# A nanobody against a Bradyrhizobium NlpC/P60 family protein

The target is an NlpC/P60 family protein from Bradyrhizobium, possibly a single domain of it: MKSISSDMIPEHFWGIRYDQNHDPNTPTLPSISESPNCQNFAYSLLKHVGCEVSPFRSSNLWQDSNETHVVTDELRALDLLLFNRTKNPWGAHVALYLGDDRAIHLSKKQSEPVIWPLAQFRELAEYRIFIGAKRLRSIAVSP

Our starting nanobody, numbered sequentially along its chain, is: QVQLQESGGGLVQPGGSLRLSCAASGTTIKNHPMGWYRQAPGKERELVASIISEDLALYAESVEGRFTISRDNVKNTLYLQMNSLKPEDTAMYYCRDFDDDSWGQGTQVTVSS

Modelled complex:
Amino acid sequence: MKSISSDMIPEHFWGIRYDQNHDPNTPTLPSISESPNCQNFAYSLLKHVGCEVSPFRSSNLWQDSNETHVVTDELRALDLLLFNRTKNPWGAHVALYLGDDRAIHLSKKQSEPVIWPLAQFRELAEYRIFIGAKRLRSIAVSP
Amino acid sequence: QVQLQESGGGLVQPGGSLRLSCAASGTTIKNHPMGWYRQAPGKERELVASIISEDLALYAESVEGRFTISRDNVKNTLYLQMNSLKPEDTAMYYCRDFDDDSWGQGTQVTVSS
Repeated sequence: MKSISSDMIPEHFWGIRYDQNHDPNTPTLPSISESPNCQNFAYSLLKHVGCEVSPFRSSNLWQDSNETHVVTDELRALDLLLFNRTKNPWGAHVALYLGDDRAIHLSKKQSEPVIWPLAQFRELAEYRIFIGAKRLRSIAVSP
Repeated sequence: QVQLQESGGGLVQPGGSLRLSCAASGTTIKNHPMGWYRQAPGKERELVASIISEDLALYAESVEGRFTISRDNVKNTLYLQMNSLKPEDTAMYYCRDFDDDSWGQGTQVTVSS
């Protein structure tokens, strides 16, 4: 079984709170340390296990073909999941797949990190369309 | 203080196997995400394998299927089993604990043709 349980998430990640002063739709891409949002939270978890990815906004993440590829097979733990009200990747919500039909995400509404079954995302209008998943092509090294 | 000490490197022929060990002291590594890195002469240090949990490990594409990362919680030791070694695997190999961002001193692996 290839999944990540909640007790494997380092305690300090659970203390991260959505930065109410930064909207994902702002013209500047906030740093991970300065403005936690859905994608920066996911990227920080990836970095914690040695998987570095550029701090893409959601639409750039979807369009990227250098560091990531679109997942066309079964989801795997650490896949980046994109949800939106429509199929448009602009402004899409990003969650990190943990395996076993569960994803961790940081949202403005929840304000704190939460693990949801994938079905729970579809219960909300803003997440009802699963655009797709992106997988890192290779493990990045950060000296 | 946390200390990580690698061992098990050496000279091996292509197609051979080695097992690297990373003994930890000053911390208990159970449930810590950890990794093995390598650095060949003139190249940047690269992640080779990462263990996130006992059920989940990630591998660089260049070593997938040949290398296996594992951990013995009783011995407080991280391992890298390296099979089907190639000359391009020649490098200094380093152990890293991601929780406290500590590094070992490295152990040299040389695969000679």

Every structure and effect you will meet here is a computed prediction, with nothing measured.

## The binder's CDR2 and CDR1

We begin with Ile52Met in the binder's CDR2, and predicted binding goes down. Neither design settles into a reliable position on the target, so contacts cannot tell us why. The starting design remains our reference, the best so far.

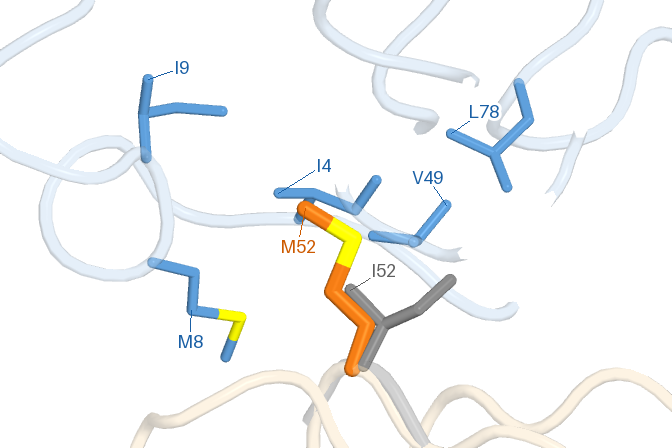
Ile52Met near target Ile4, Met8 and Val49, with the old side chain gray, the new one orange and target residues blue. Here and below, any dashes link polar atoms that lie close in one sampled model; the text follows the consensus of the predictions, so the two can differ.

Now look at Ser50Asp with Leu58Ile, both in CDR2. The prediction is reduced binding. Again there is no trustworthy placement to interpret, and we keep neither change.

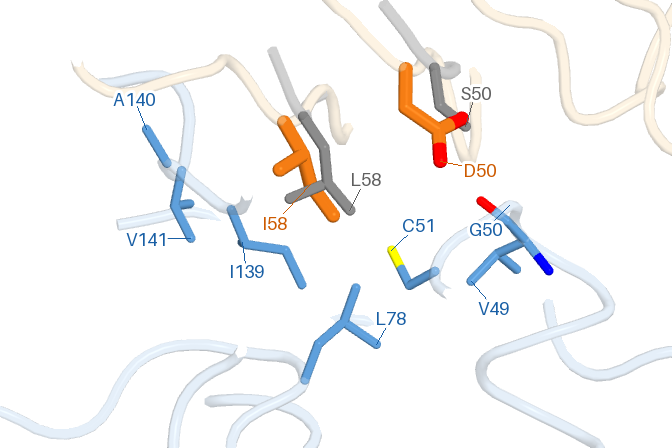
Ser50Asp and Leu58Ile near target Val49, Leu78 and Ile139.

Given Pro33Val in CDR1 and Asp55Glu in CDR2, the mutant is expected to bind better than the reference. A definite complex now appears: Val33 rests against the target's His48 and Val49, while Glu55 only grazes its Lys2. Valine offers a small nonpolar surface and restores the backbone NH that proline lacks. Either could help, but we cannot separate the two changes. Both go into the new reference.

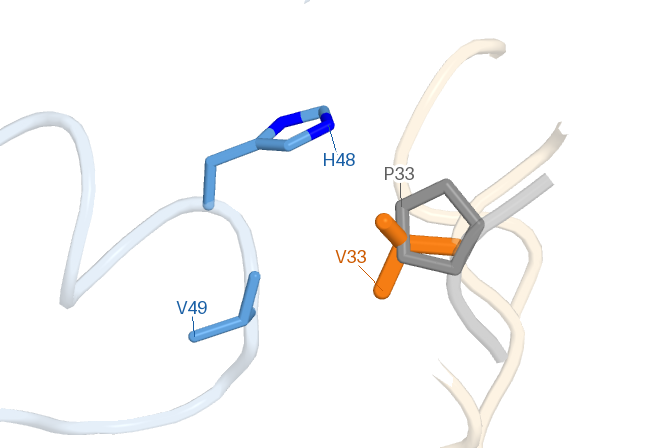
Pro33Val beside target His48 and Val49.

With Ile52Met placed in this background, the binder plausibly binds much worse in the model. Ile52 nestles against the target's Ile4 and Val49, whereas the methionine mutant has no dependable placement. A longer, more flexible chain may fit this nonpolar patch poorly. We keep isoleucine.

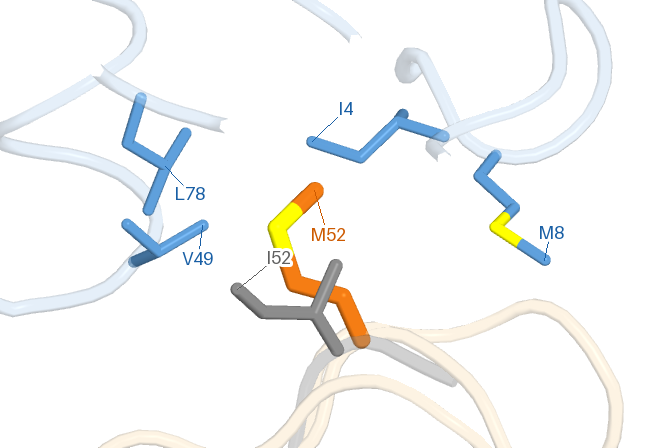
Ile52Met among target Ile4, Met8, Val49 and Leu78.

For Ile52Leu, predicted binding drops sharply. The model again loses the defined complex, and with it any clear packing on the target's Ile4 and Val49. Leucine matches isoleucine in size and greasiness but branches farther from the backbone, so I infer that shape matters here. Ile52 stays.

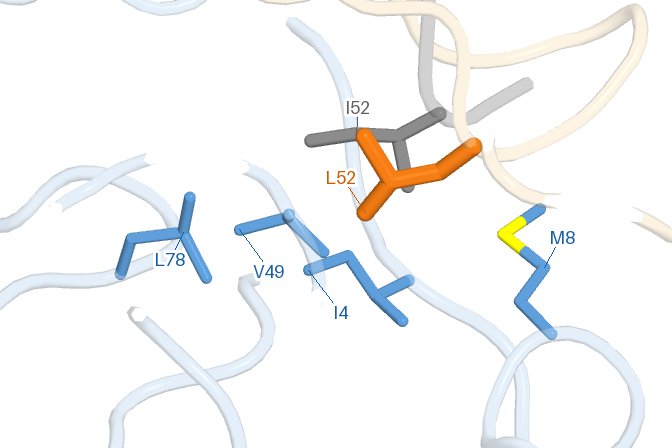
Ile52Leu among target Ile4, Met8, Val49 and Leu78.

## CDR3 and the flanks of CDR2

Consider Ser50Ala together with Phe98Thr and Asp99Glu in CDR3. The prediction is greatly reduced binding. In the reference, Ser50 hydrogen-bonds to the backbone of the target's Val49, Phe98 covers His48, Val49 and Gly50, and Asp99 brushes Pro10 and His48. The mutant cannot be placed reliably. Alanine lacks serine's hydroxyl, which makes it one suspect among three, and we discard the set.

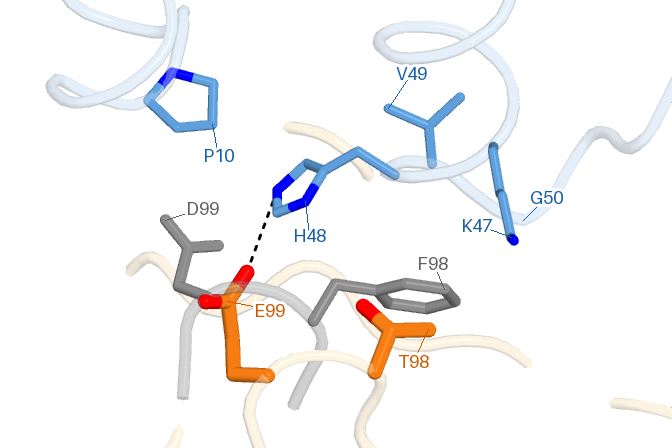
Phe98Thr and Asp99Glu near target Pro10, His48 and Val49.

Given Ser50Phe and Phe98Asn, we expect binding to fall far short of the reference. There is no convincing complex this time either. A bulky ring replaces the small hydrogen-bonding serine, while the ring that lay on the target's His48 to Gly50 disappears. This mutant alone cannot tell us which matters, and the reference stands.

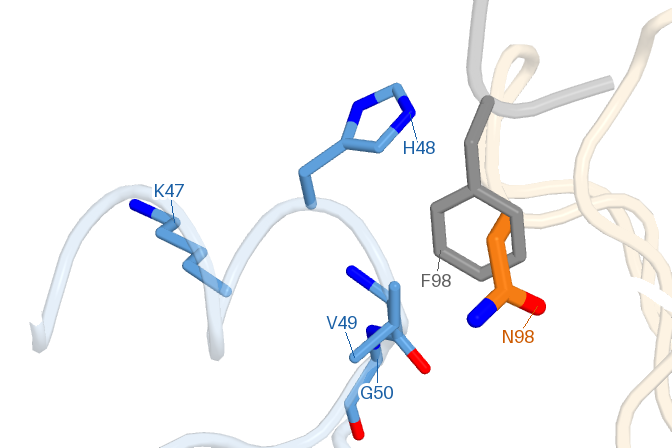
Phe98Asn beside target Lys47, His48, Val49 and Gly50.

With Ala57Tyr, Tyr59Leu and Asp99Leu in place, modelled binding is much worse. In the reference, Ala57 and Tyr59 form backbone-to-backbone hydrogen bonds with the target's Ser142 and Ala140, like neighboring strands in a sheet, and Tyr59 also leans on Ser142. The new side chains might disturb that pairing or the CDR3 contact near His48, but the model is too uncertain of the complex to say. We keep none.

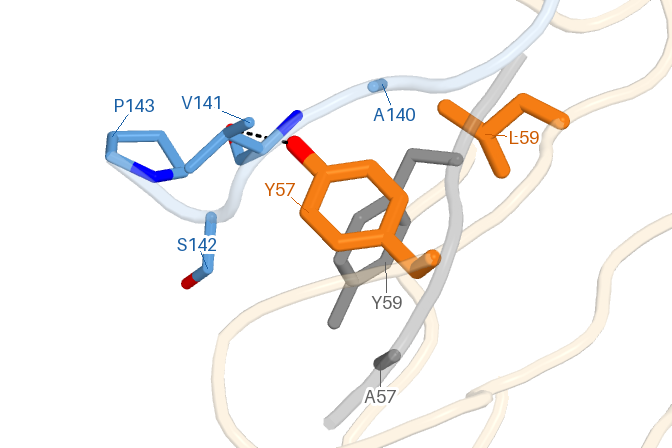
Ala57Tyr and Tyr59Leu along target Ala140 to Pro143.

For Leu58Ile on its own, predicted binding goes up. Leucine contacts the target's Val49, Leu78, Ile139 and Val141. Isoleucine keeps the first three and touches Cys51 instead of Val141, although later models restore Val141, so that swap explains little. Isoleucine's branch at the beta carbon favors an extended backbone and may steady the strand pairing on either side. Ile58 joins the reference.

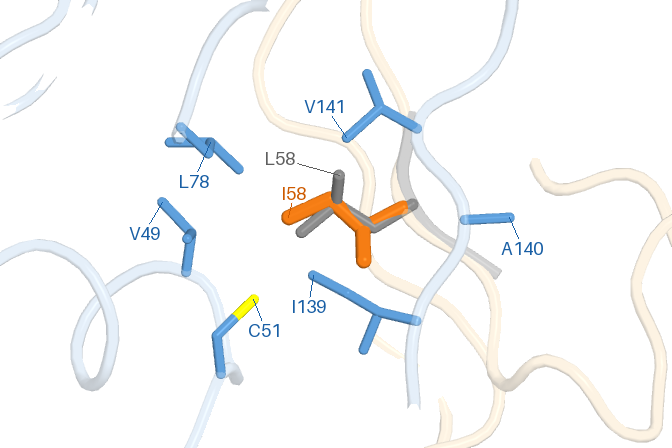
Leu58Ile among target Val49, Cys51, Leu78, Ile139 and Val141.

Now take Phe98Asn alone. The prediction is enhanced binding. Asparagine gives up the ring's contacts with the target's Val49 and Gly50, but stays against His48 and hydrogen-bonds to its backbone. Next door, the binder's Asp99 gains a hydrogen bond to His48 too. Well-placed polar groups seem to be worth more here than broad coverage, and we adopt Asn98. This also casts suspicion on Ser50Phe in the earlier pair, though the background has shifted.

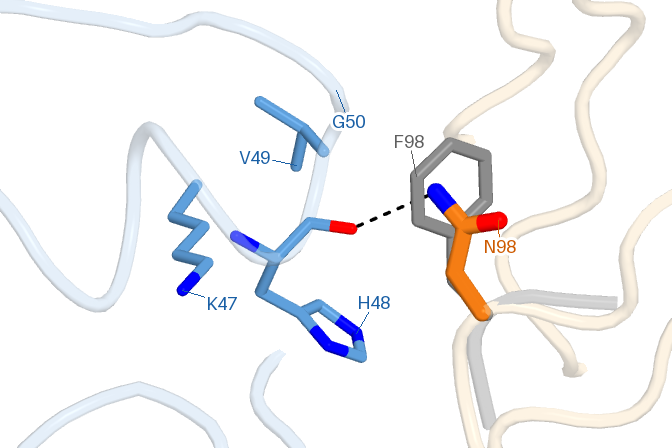
Phe98Asn beside target Lys47, His48, Val49 and Gly50.

## Around the target's N-terminus and His48

Given Ser50Asn and Ser53Asp, the mutant is expected to bind far less well than the reference. Asn50 keeps the hydrogen bond to the target's Val49 backbone. Position 53, however, leaves Met8 and only skims Ser3, Ile4 and Ser5, while the binder's Ile58 loses touch with Val49 and Leu78. Extra bulk at 50 or charge at 53 may be nudging CDR2 out of place. Both serines stay.

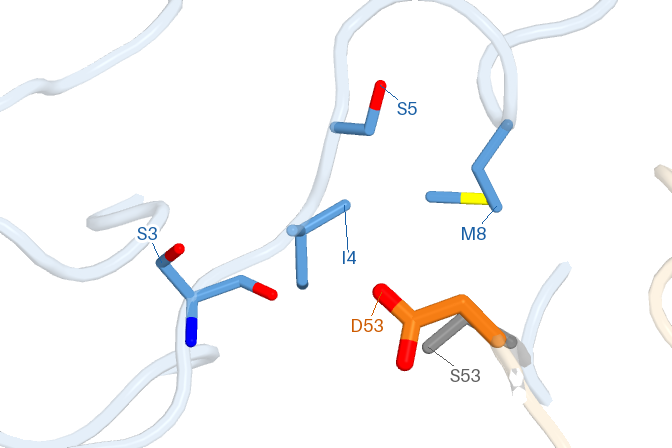
Ser53Asp near target Ser3, Ile4, Ser5 and Met8.

With Glu55Asp, Ile58Leu and Asn98Phe, three returns to starting residues, the model suggests much weaker binding. Position 55 trades a backbone hydrogen bond to the target's Lys2, seen in the current reference, for contact with Met1. Leu58 touches the same residues as Ile58. Phe98 again covers His48 to Gly50, but the hydrogen bonds from positions 98 and 99 to His48 are gone. That agrees with the single changes at 58 and 98, and we keep the reference.

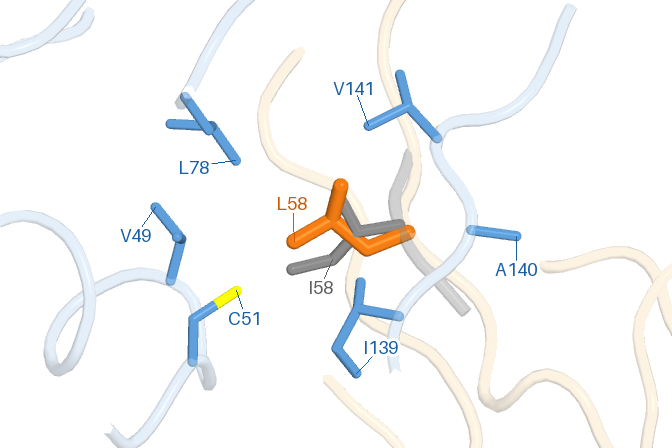
Ile58Leu among target Val49, Leu78, Ile139 and Val141.

For Asn98Glu, predicted binding falls steeply. Glutamate still lies against the target's His48 but makes no hydrogen bond to its backbone. It is longer and negatively charged, and it lacks the amide NH2 that could donate to a backbone carbonyl. Polarity alone is apparently not enough, so Asn98 stays.

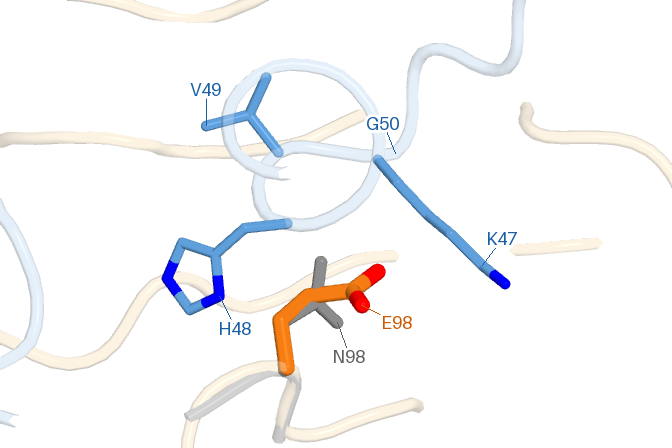
Asn98Glu beside target Lys47, His48, Val49 and Gly50.

## Along the target's C-terminal strand

Look next at Glu54Asp, Ala57Lys and Asp100Leu. The prediction is essentially unchanged binding. Positions 54 and 100 have no lasting target contact before or after, and Lys57 keeps the backbone pairing with the target's Ser142, which needs no side-chain atoms. The binder's Leu56 gains contact with Ala77, while its Glu55 loses the bond to Lys2. With no clear gain, the reference stands.

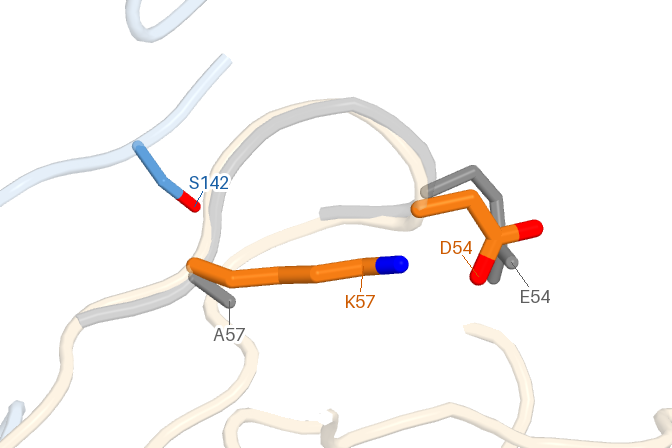
Ala57Lys and Glu54Asp, shown with target Ser142.

Given Val33His, Ile58Tyr and Asn98Ser, expected binding falls well below the reference. The model no longer finds a reliable complex. Rings replace Val33, which sat on the target's His48 and Val49, and Ile58, which sat among Val49, Leu78, Ile139 and Val141. They may crowd these sites, and serine may be too short to reach the His48 backbone. We cannot apportion blame, and all three are dropped.

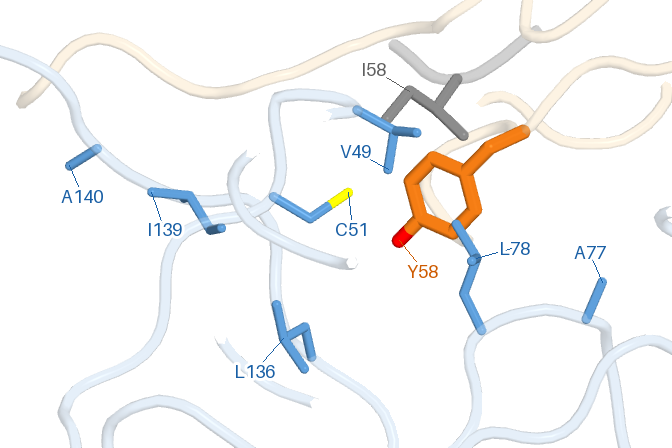
Ile58Tyr among target Val49, Cys51, Leu78 and Ile139.

With Ala57Leu, Ile58Val and Tyr59His in place, the binder plausibly binds better, according to the model. Leu57 and His59 preserve the backbone bonds to the target's Ser142 and Ala140, although the tyrosine's packing on Ser142 goes. Val58 touches only Ile139. Once more, the binder's Leu56 gains Ala77 and its Glu55 loses the Lys2 bond. These contacts do not explain the gain. Valine is still beta-branched, but no single change can take the credit, and we carry all three forward.

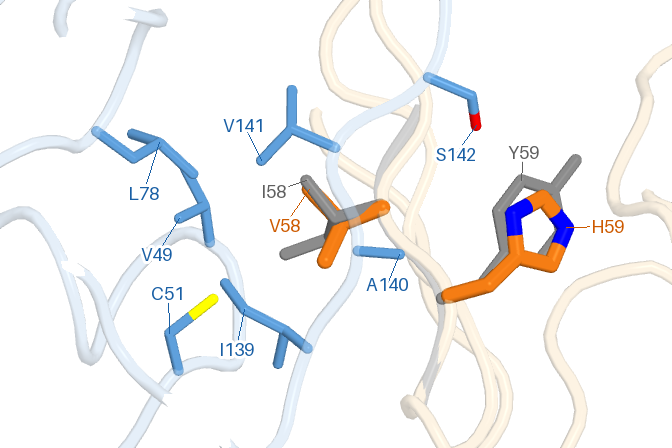
Ile58Val and Tyr59His near target Ile139, Ala140 and Ser142.

## What this target wants

That mutant is our best overall, with a confidently modelled interface and far better predicted binding than the start. It carries Pro33Val, Asp55Glu, Ala57Leu, Leu58Val, Tyr59His and Phe98Asn: QVQLQESGGGLVQPGGSLRLSCAASGTTIKNHVMGWYRQAPGKERELVASIISEELLVHAESVEGRFTISRDNVKNTLYLQMNSLKPEDTAMYYCRDNDDDSWGQGTQVTVSS

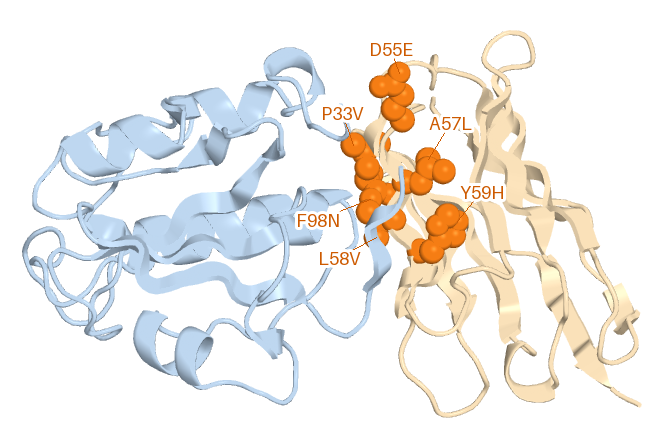
The whole final complex, with the target pale blue, the binder pale orange and side chains that differ from the start as orange spheres.

The predictions favor compact nonpolar side chains around the target's Val49. The binder's Val33 and Ile52 both rest there, with Ile52 and Ser53 also meeting Met8, Leu56 meeting Ile4 and Ala77, and framework Leu47 meeting Gly50. Position 52 wants isoleucine in particular.

They also favor pairing with the target's C-terminal strand. The backbones of binder residues 57, 59 and 61 bond to Ser142, Ala140 and Ser138. Position 57 accommodates alanine, lysine or leucine, and 59 tyrosine or histidine. Between them, 58 seems to prefer a beta-branched side chain facing Ile139.

At the target's His48 and Val49, the models favor precise hydrogen bonds: a small serine at binder position 50, asparagine at 98 and aspartate at 99.

What the predictions argue against most directly is methionine or leucine at 52, leucine at 58, and glutamate or phenylalanine at 98. Replacing Ser50, adding charge at 53 or putting rings at 33 and 58 also looks risky, though we see those only alongside other changes.